# Side-chain substitutions in a minibinder against a PepSY domain-containing protein

The site on this PepSY domain-containing protein posed a problem of mixed chemistry. Its strands offered small hydrophobic and hydroxyl-bearing side chains alongside backbone polar groups, a helix presented arginines beside a tryptophan, and a polar loop flanked the site. A binder had to cover the nonpolar surface while replacing the hydrogen bonds that the polar groups would otherwise make with water.

The target sequence was: MKKKMFVLSLGAGALMLAAHAASAQSRNCAEHSQVVERLADRWGESRQSMGLAANNSVIEVFASLETGTWTITVTEPGGPTCLVASGQAYQVLAEALPNTDAPA

The starting design, a three-helix minibinder of 76 residues, was: SSVIERFNSAVESAYESDISLEEQKKQFEKLRDELKAEVEYLAKNGDKKELKFYLIYLDKAEFAIEILEDQIKQQN

Structure prediction before any mutation:
């Protein structure tokens, strides 16, 4: 029986995730506040949405309605915020924020 | 072509486990230099919206270089 191969197969996904997380140290990553400040102050990109990814990382989408430029970041729990992608032609759905920002 | 594609290609190389911080920084430095040339051209020959778009991407590339330099110093 190939018990070692079976264990390696089950662990391969975890090892790839761990290797990807270790690669996050060598990626375009900085403290969340530093990244958010640069996005807002230099690029005019404000946070539009956020979500939790499968590995408990927080995905955040920032965009400028003036330029149409946008940035996606990922932040691992307790870790830095890393740039994942950037683009143009960002479109906002014509929908108000449903929560505490509704003044009426 | 697309500065966005080149920026994202440089970002994606960061997720490959075999690329060094120095190699990733070099990719952003190449992009920065290309963006500087495009900004110079657009300042003479382009419209203001396009110039502003390229200036934002130039700053994004410069920010990427800046944080990679910090990460390299922390490794050493």
């Amino acid at each position: 029986m190939k018990k070692k191969m079976f264990v390696l197969s089950l662990g391969a996904g975890a090892l790839m995730l761990a290797a990807h997380a270790a690669s996050a140290q060598s990626r375009n990553c900085a403290e969340h506040s530093q990244v958010v400040e640069r996005l807002a102050d230099r690029w005019g990109e404000s946070r539009q949405s956020m979500g939790l990814a499968a590995n408990n990382s927080v995905i955040e989408v920032f965009a400028s309605l003036e330029t149409g430029t946008w940035t996606i970041t990922v932040t691992e729990p307790g870790g830095p915020t890393c740039l994942v992608a950037s683009g143009q032609a960002y479109q906002v759905l014509a929908e108000a924020l449903p929560n505490t920002d509704a003044p009426a | 072509s697309s500065v966005i594609e080149r920026f994202n290609s440089a970002v994606e190389s960061a997720y490959e486990s075999d690329i060094s911080l120095e190699e990733q920084k070099k990719q952003f430095e190449k992009l920065r230099d290309e963006l500087k040339a495009e900004v110079e051209y657009l300042a003479k020959n382009g419209d203001k919206k396009e110039l502003k778009f390229y200036l934002i991407y130039l700053d994004k590339a410069e920010f990427a270089i800046e944080i990679l330099e910090d990460q390299i110093k922390q490794q050493n």

All structures and binding effects described here were computed, and experiments might show otherwise. Each mutant was made from, and compared with, the current lead, which was initially the starting design. Substitutions always refer to the binder.

## K52→G

The predicted interaction with the target suffered with K52→G. In helix 3, the lysine had formed a salt bridge with target E66 and rested against T67. The mutant could not be placed reliably, but glycine can supply neither contact and tends to destabilize helices, so either effect may have contributed.

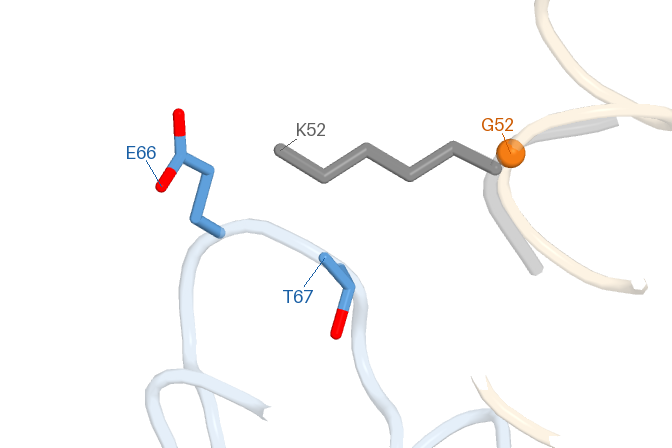
K52→G near target E66 and T67, with the old side chain in gray, the new one in orange and target residues in blue. In every panel, a dashed line is a polar contact in that particular model; a bond that most other predictions lack is treated as absent in the text.

## K60→I

The K60→I mutant lost a great deal of predicted affinity. Also in helix 3, K60 had lain against target W43, paired with E45, and hydrogen-bonded to T71, S86 and the W70 backbone. No dependable binding geometry emerged for the mutant. A branched hydrocarbon would presumably have left those polar groups without a partner.

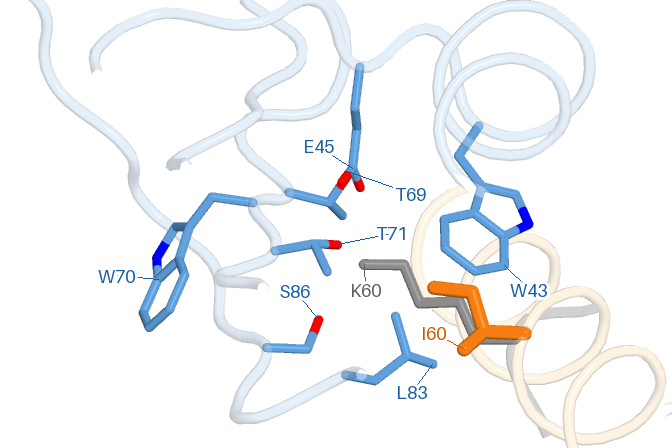
K60→I laid onto the earlier design's pose, with target W43, E45, W70, T71 and S86 among the residues drawn.

## V11→I

Against the current lead, V11→I was predicted to give a better binder. From helix 1, valine had contacted target V84, whereas isoleucine also reached L83 and N28. The added carbon probably filled out a hydrophobic patch on the strand. Elsewhere, binder F63 gained contact with target V35, and binder Q71 lost its hydrogen bond to the target Q25 backbone. This mutant became the current lead.

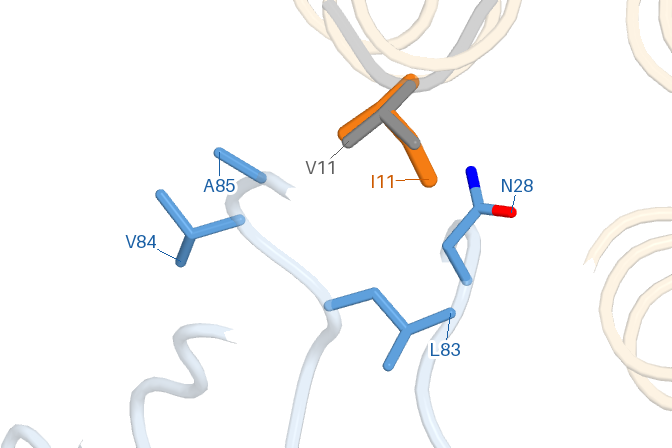
V11→I beside target N28, L83, V84 and A85.

## K60→R

Put simply, K60→R made the modelled binder stick far less tightly, and its position on the target was uncertain. Arginine preserved the positive charge, so charge alone was evidently insufficient. Its broad, flat guanidinium group probably could not fit where lysine's compact ammonium group had met target E45, W70, T71 and S86.

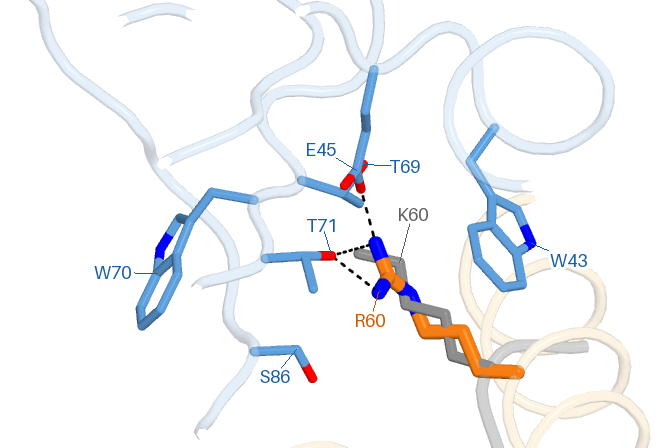
K60→R with target W43, E45, T69, W70, T71 and S86.

## A64→V

Incorporating A64→V left predicted affinity essentially unaltered. Alanine in helix 3 had only grazed target N28, and valine added an equally marginal approach to L83. The extra bulk seemed to be accommodated without burying useful surface, and the current lead was retained.

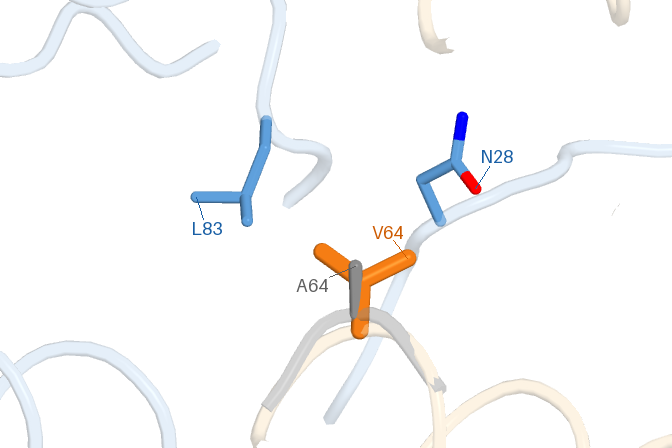
A64→V near target N28 and L83.

## L68→Q

The modelled interaction weakened with L68→Q. Leucine, late in helix 3, had made only glancing contact with target N28, to which glutamine formed a hydrogen bond. However, binder I4 and F7 lost their contacts with the target's S86–Q88 segment, while binder I11 and Y15 gained contacts with target A85 and V84, respectively. The new bond apparently did not repay this rearrangement along helix 1.

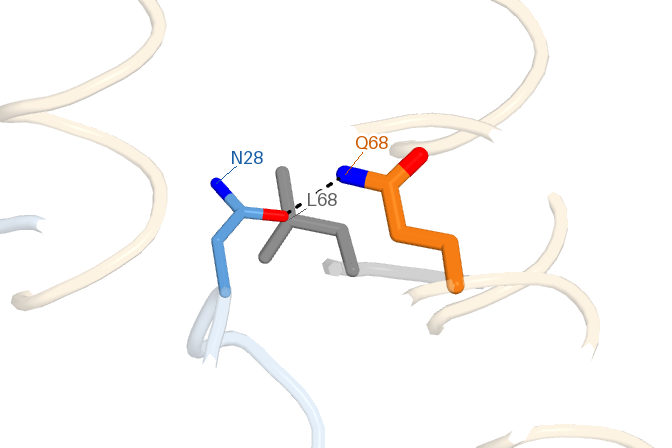
L68→Q beside target N28.

## K60→Y

The K60→Y mutant showed a large drop in computed affinity and, again, no trustworthy placement. Tyrosine could donate a hydrogen bond, but its rigid, uncharged ring could not replace the salt bridge to target E45. Together, isoleucine, arginine and tyrosine suggested that this pocket required both a slender side chain and a positive tip.

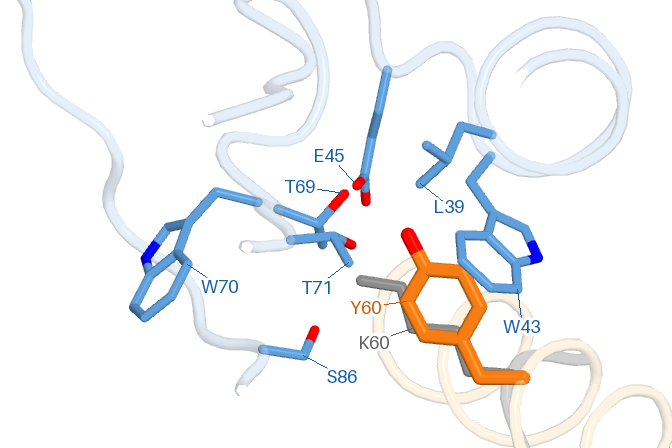
K60→Y laid onto the earlier design's pose, with target L39, W43, E45, W70, T71 and S86 among the residues drawn.

## Q24→I

Relative to the current lead, Q24→I gave a stronger predicted binder. Glutamine in helix 2 had lain against target R27, which isoleucine only brushed. Contact with target N28 was meanwhile gained by binder L68 and lost by binder I11. These changes did not clearly explain the improvement, which may have reflected packing within the binder. The substitution was carried forward.

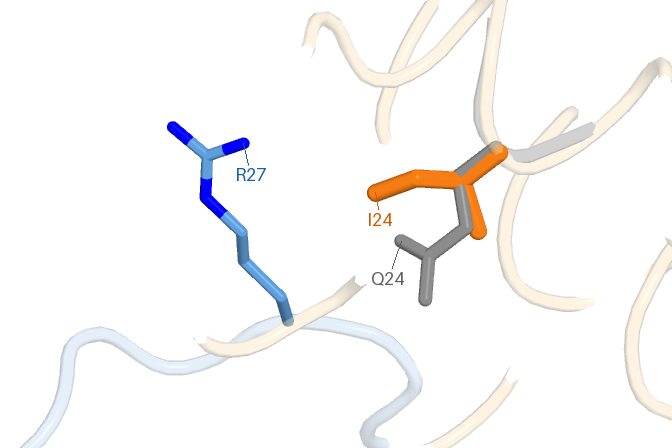
Q24→I near target R27, with the old binder laid onto the new pose.

## F53→L

With F53→L, the binder was expected to hold the target far less tightly. The phenylalanine in helix 3 had spanned target T69 and Q88, but leucine reached only Q88. Binder K52 also lost contact with target T67, and binder D59 lost its salt bridge to target R38. The ring's breadth therefore seemed to help seat this part of the helix.

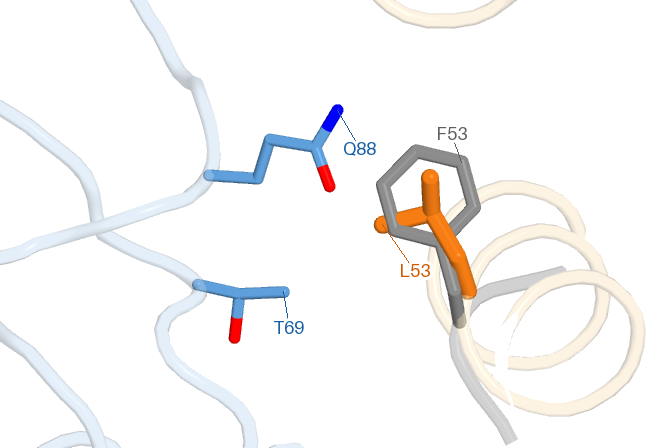
F53→L with target T69 and Q88.

## E12→V

Introducing E12→V reduced predicted affinity. The glutamate in helix 1 had made no persistent target contact, whereas valine met target L17, in a hydrophobic N-terminal stretch outside the main site. That added contact did not account for the decline. Replacing a helix-favoring, soluble residue with a β-branched one may have been the greater cost.

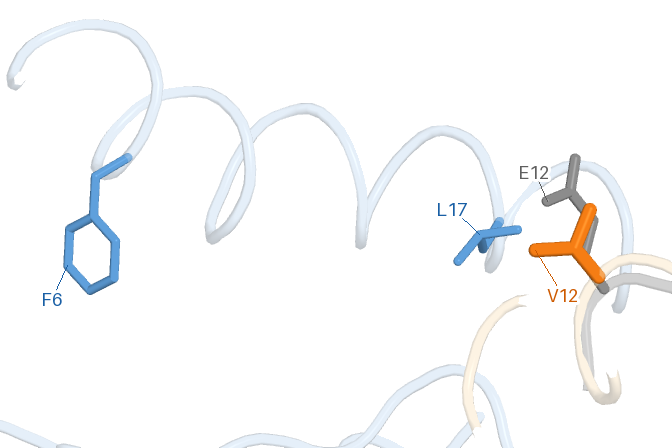
E12→V with target F6 and L17.

## I11→A

The predicted interaction suffered severely with I11→A. Isoleucine had covered target L83 and V84, which alanine scarcely reached, and binder Y15 lost its hydrogen bond to the L83 backbone. New contacts from binder A14 to target R27 and from binder F63 to target L83 did not compensate. The order of isoleucine over valine over alanine suggested that this position rewarded hydrophobic filling.

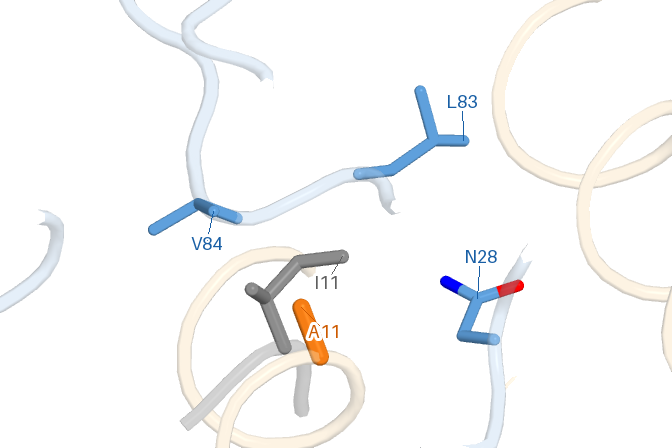
I11→A beside target N28, L83 and V84.

## I4→S

The I4→S mutant lost affinity in the model. Near the start of helix 1, isoleucine had rested on target G87 and Q88, while serine made only faint contact with S86 and G87. Because glycine leaves the strand surface open, a sizeable nonpolar side chain was probably needed to cover it.

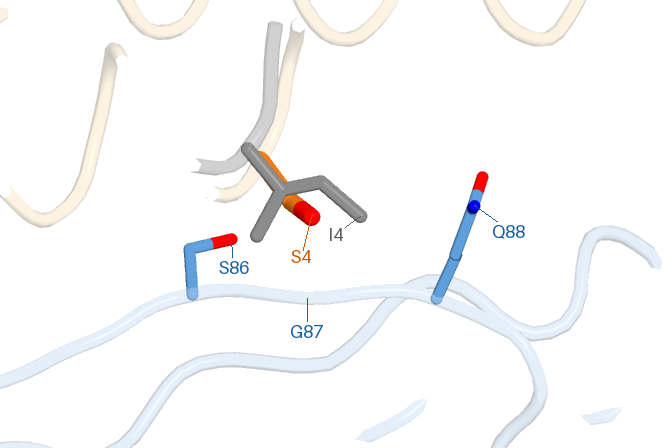
I4→S near target S86, G87 and Q88.

## D18→N/L21→D/F28→Y/I67→L

Against the current lead, D18→N/L21→D/F28→Y/I67→L was predicted to bind better. In helix 2, D21 replaced nonpolar contact with target R27 by a salt bridge, and Y28 replaced the ring's contact with target N28 by a hydrogen bond. In helix 3, L67 kept contact with target N28 and C29 but not A30. Loop position 18 had no lasting target contact before or after.

The backbones of binder A14 and E16 also gained hydrogen bonds to target R27, while binder L68 lost contact with target N28. Better polar pairing with the target loop was a plausible explanation, although no single substitution could be credited. All four entered the current lead.

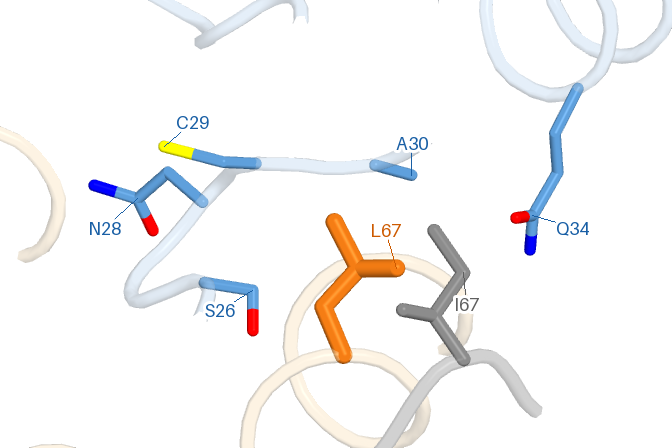
I67→L with target S26, N28, C29, A30 and Q34.

## S13→I/S20→P/D21→L/Q71→E

Taken together, S13→I/S20→P/D21→L/Q71→E made the modelled binder adhere far less tightly. S13 in helix 1 and S20 in the following loop had both skimmed target R27, and their replacements made no sustained target contact. L21 still touched R27 but gave up the salt bridge. At the end of helix 3, E71 lay against target S26 without glutamine's hydrogen bonds to that residue and its backbone.

Helix 1 contacts also shifted, with binder I4 losing target G87 and binder F7 losing target S86. Weaker polar pairing at the loop may have contributed, but the four effects could not be separated.

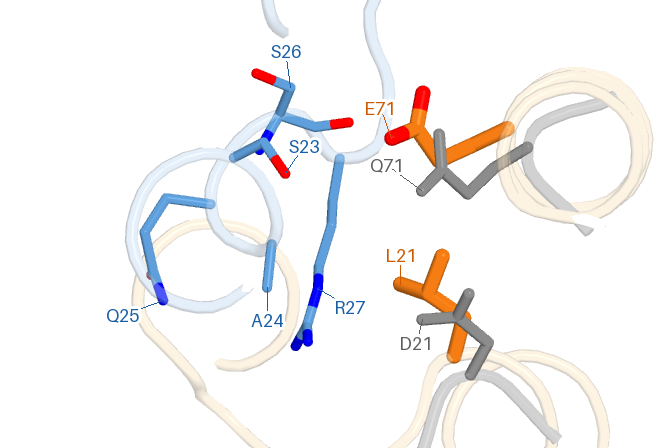
Q71→E and D21→L beside target S23, A24, Q25, S26 and R27.

## S13→P

Incorporating S13→P sharply reduced predicted affinity. Both residues lay at the fringe of target R27, but hydrogen bonds were lost from binder Y15 to the target L83 backbone and from the binder E16 backbone to R27. Proline lacks an amide hydrogen and probably distorted the end of helix 1, displacing these neighbors.

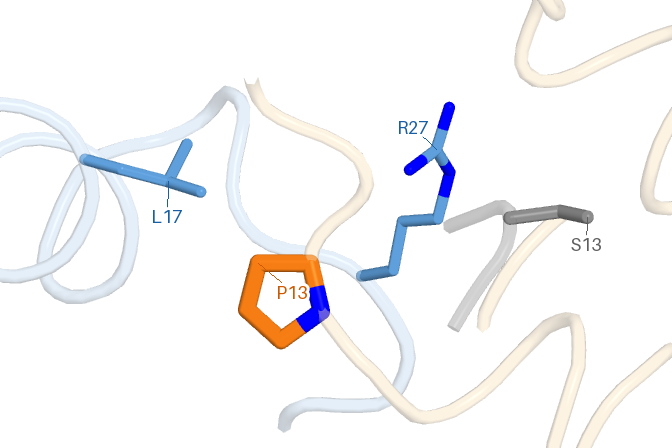
S13→P near target L17 and R27, with the old binder laid onto the new pose.

## D59→N

The computed interaction deteriorated greatly with D59→N. From helix 3, aspartate had formed salt bridges with target R38 and R42, lain against R42 and W43, and hydrogen-bonded to W43. Asparagine retained only the packing against W43. Since the two side chains are nearly the same size, the negative charge was probably what this arginine-rich surface required.

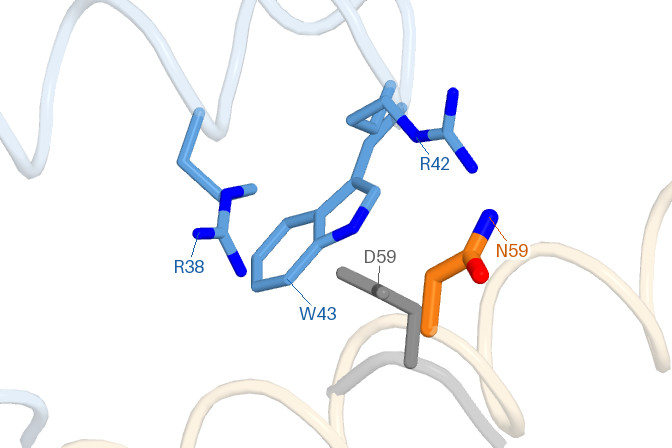
D59→N with target R38, R42 and W43.

## E40→K

The E40→K mutant kept roughly the same predicted affinity. Neither residue at this helix 2 position engaged the target consistently, which probably explained why a charge reversal was tolerated. The substitution was not adopted.

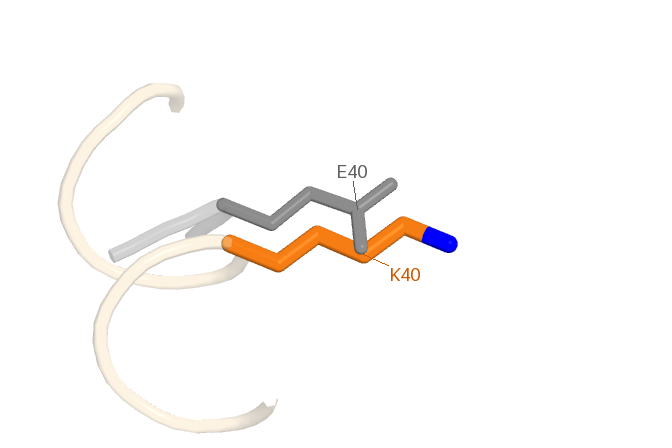
E40→K, with no target residue close enough to be drawn.

## The resulting design and the demands of the site

The best design overall combined V11→I, Q24→I and D18→N/L21→D/F28→Y/I67→L. It was predicted to bind far better than the starting design, with a confidently modelled interface.

Its sequence was: SSVIERFNSAIESAYESNISDEEIKKQYEKLRDELKAEVEYLAKNGDKKELKFYLIYLDKAEFAIELLEDQIKQQN

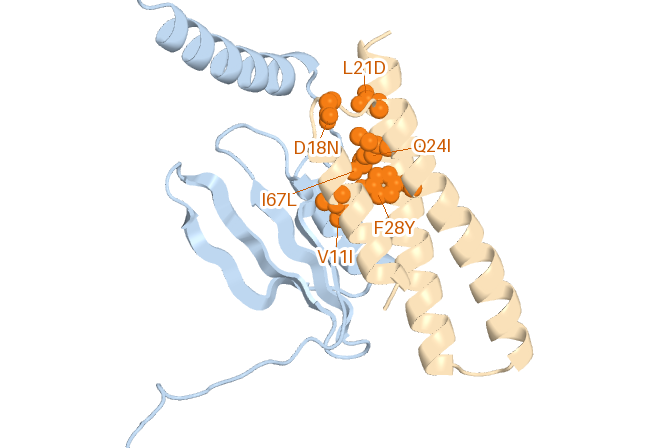
The final complex, with the target in pale blue, the binder in pale orange and side chains differing from the start as orange spheres.

In helix 3, the predictions favored lysine at position 60 for the polar pocket around target E45, a carboxylate at 59 for target R38 and R42, and an aromatic ring at 53 across target T69 and Q88. Lysine was preferred to glycine at 52, and leucine to glutamine at 68. In helix 1, they favored substantial aliphatic side chains at 4 and 11, covering target G87–Q88 and L83–V84, respectively.

Around the target's S26–N28 loop, the favored arrangement included isoleucine at binder position 24 and the polar partners D21, Y28 and Q71, although those three were never tested individually. The single substitutions at 40 and 64 made little difference. The predictions argued against shrinking the hydrophobic anchors, neutralizing D59, replacing K60 even with arginine, placing valine at 12, or interrupting helix 1 with proline.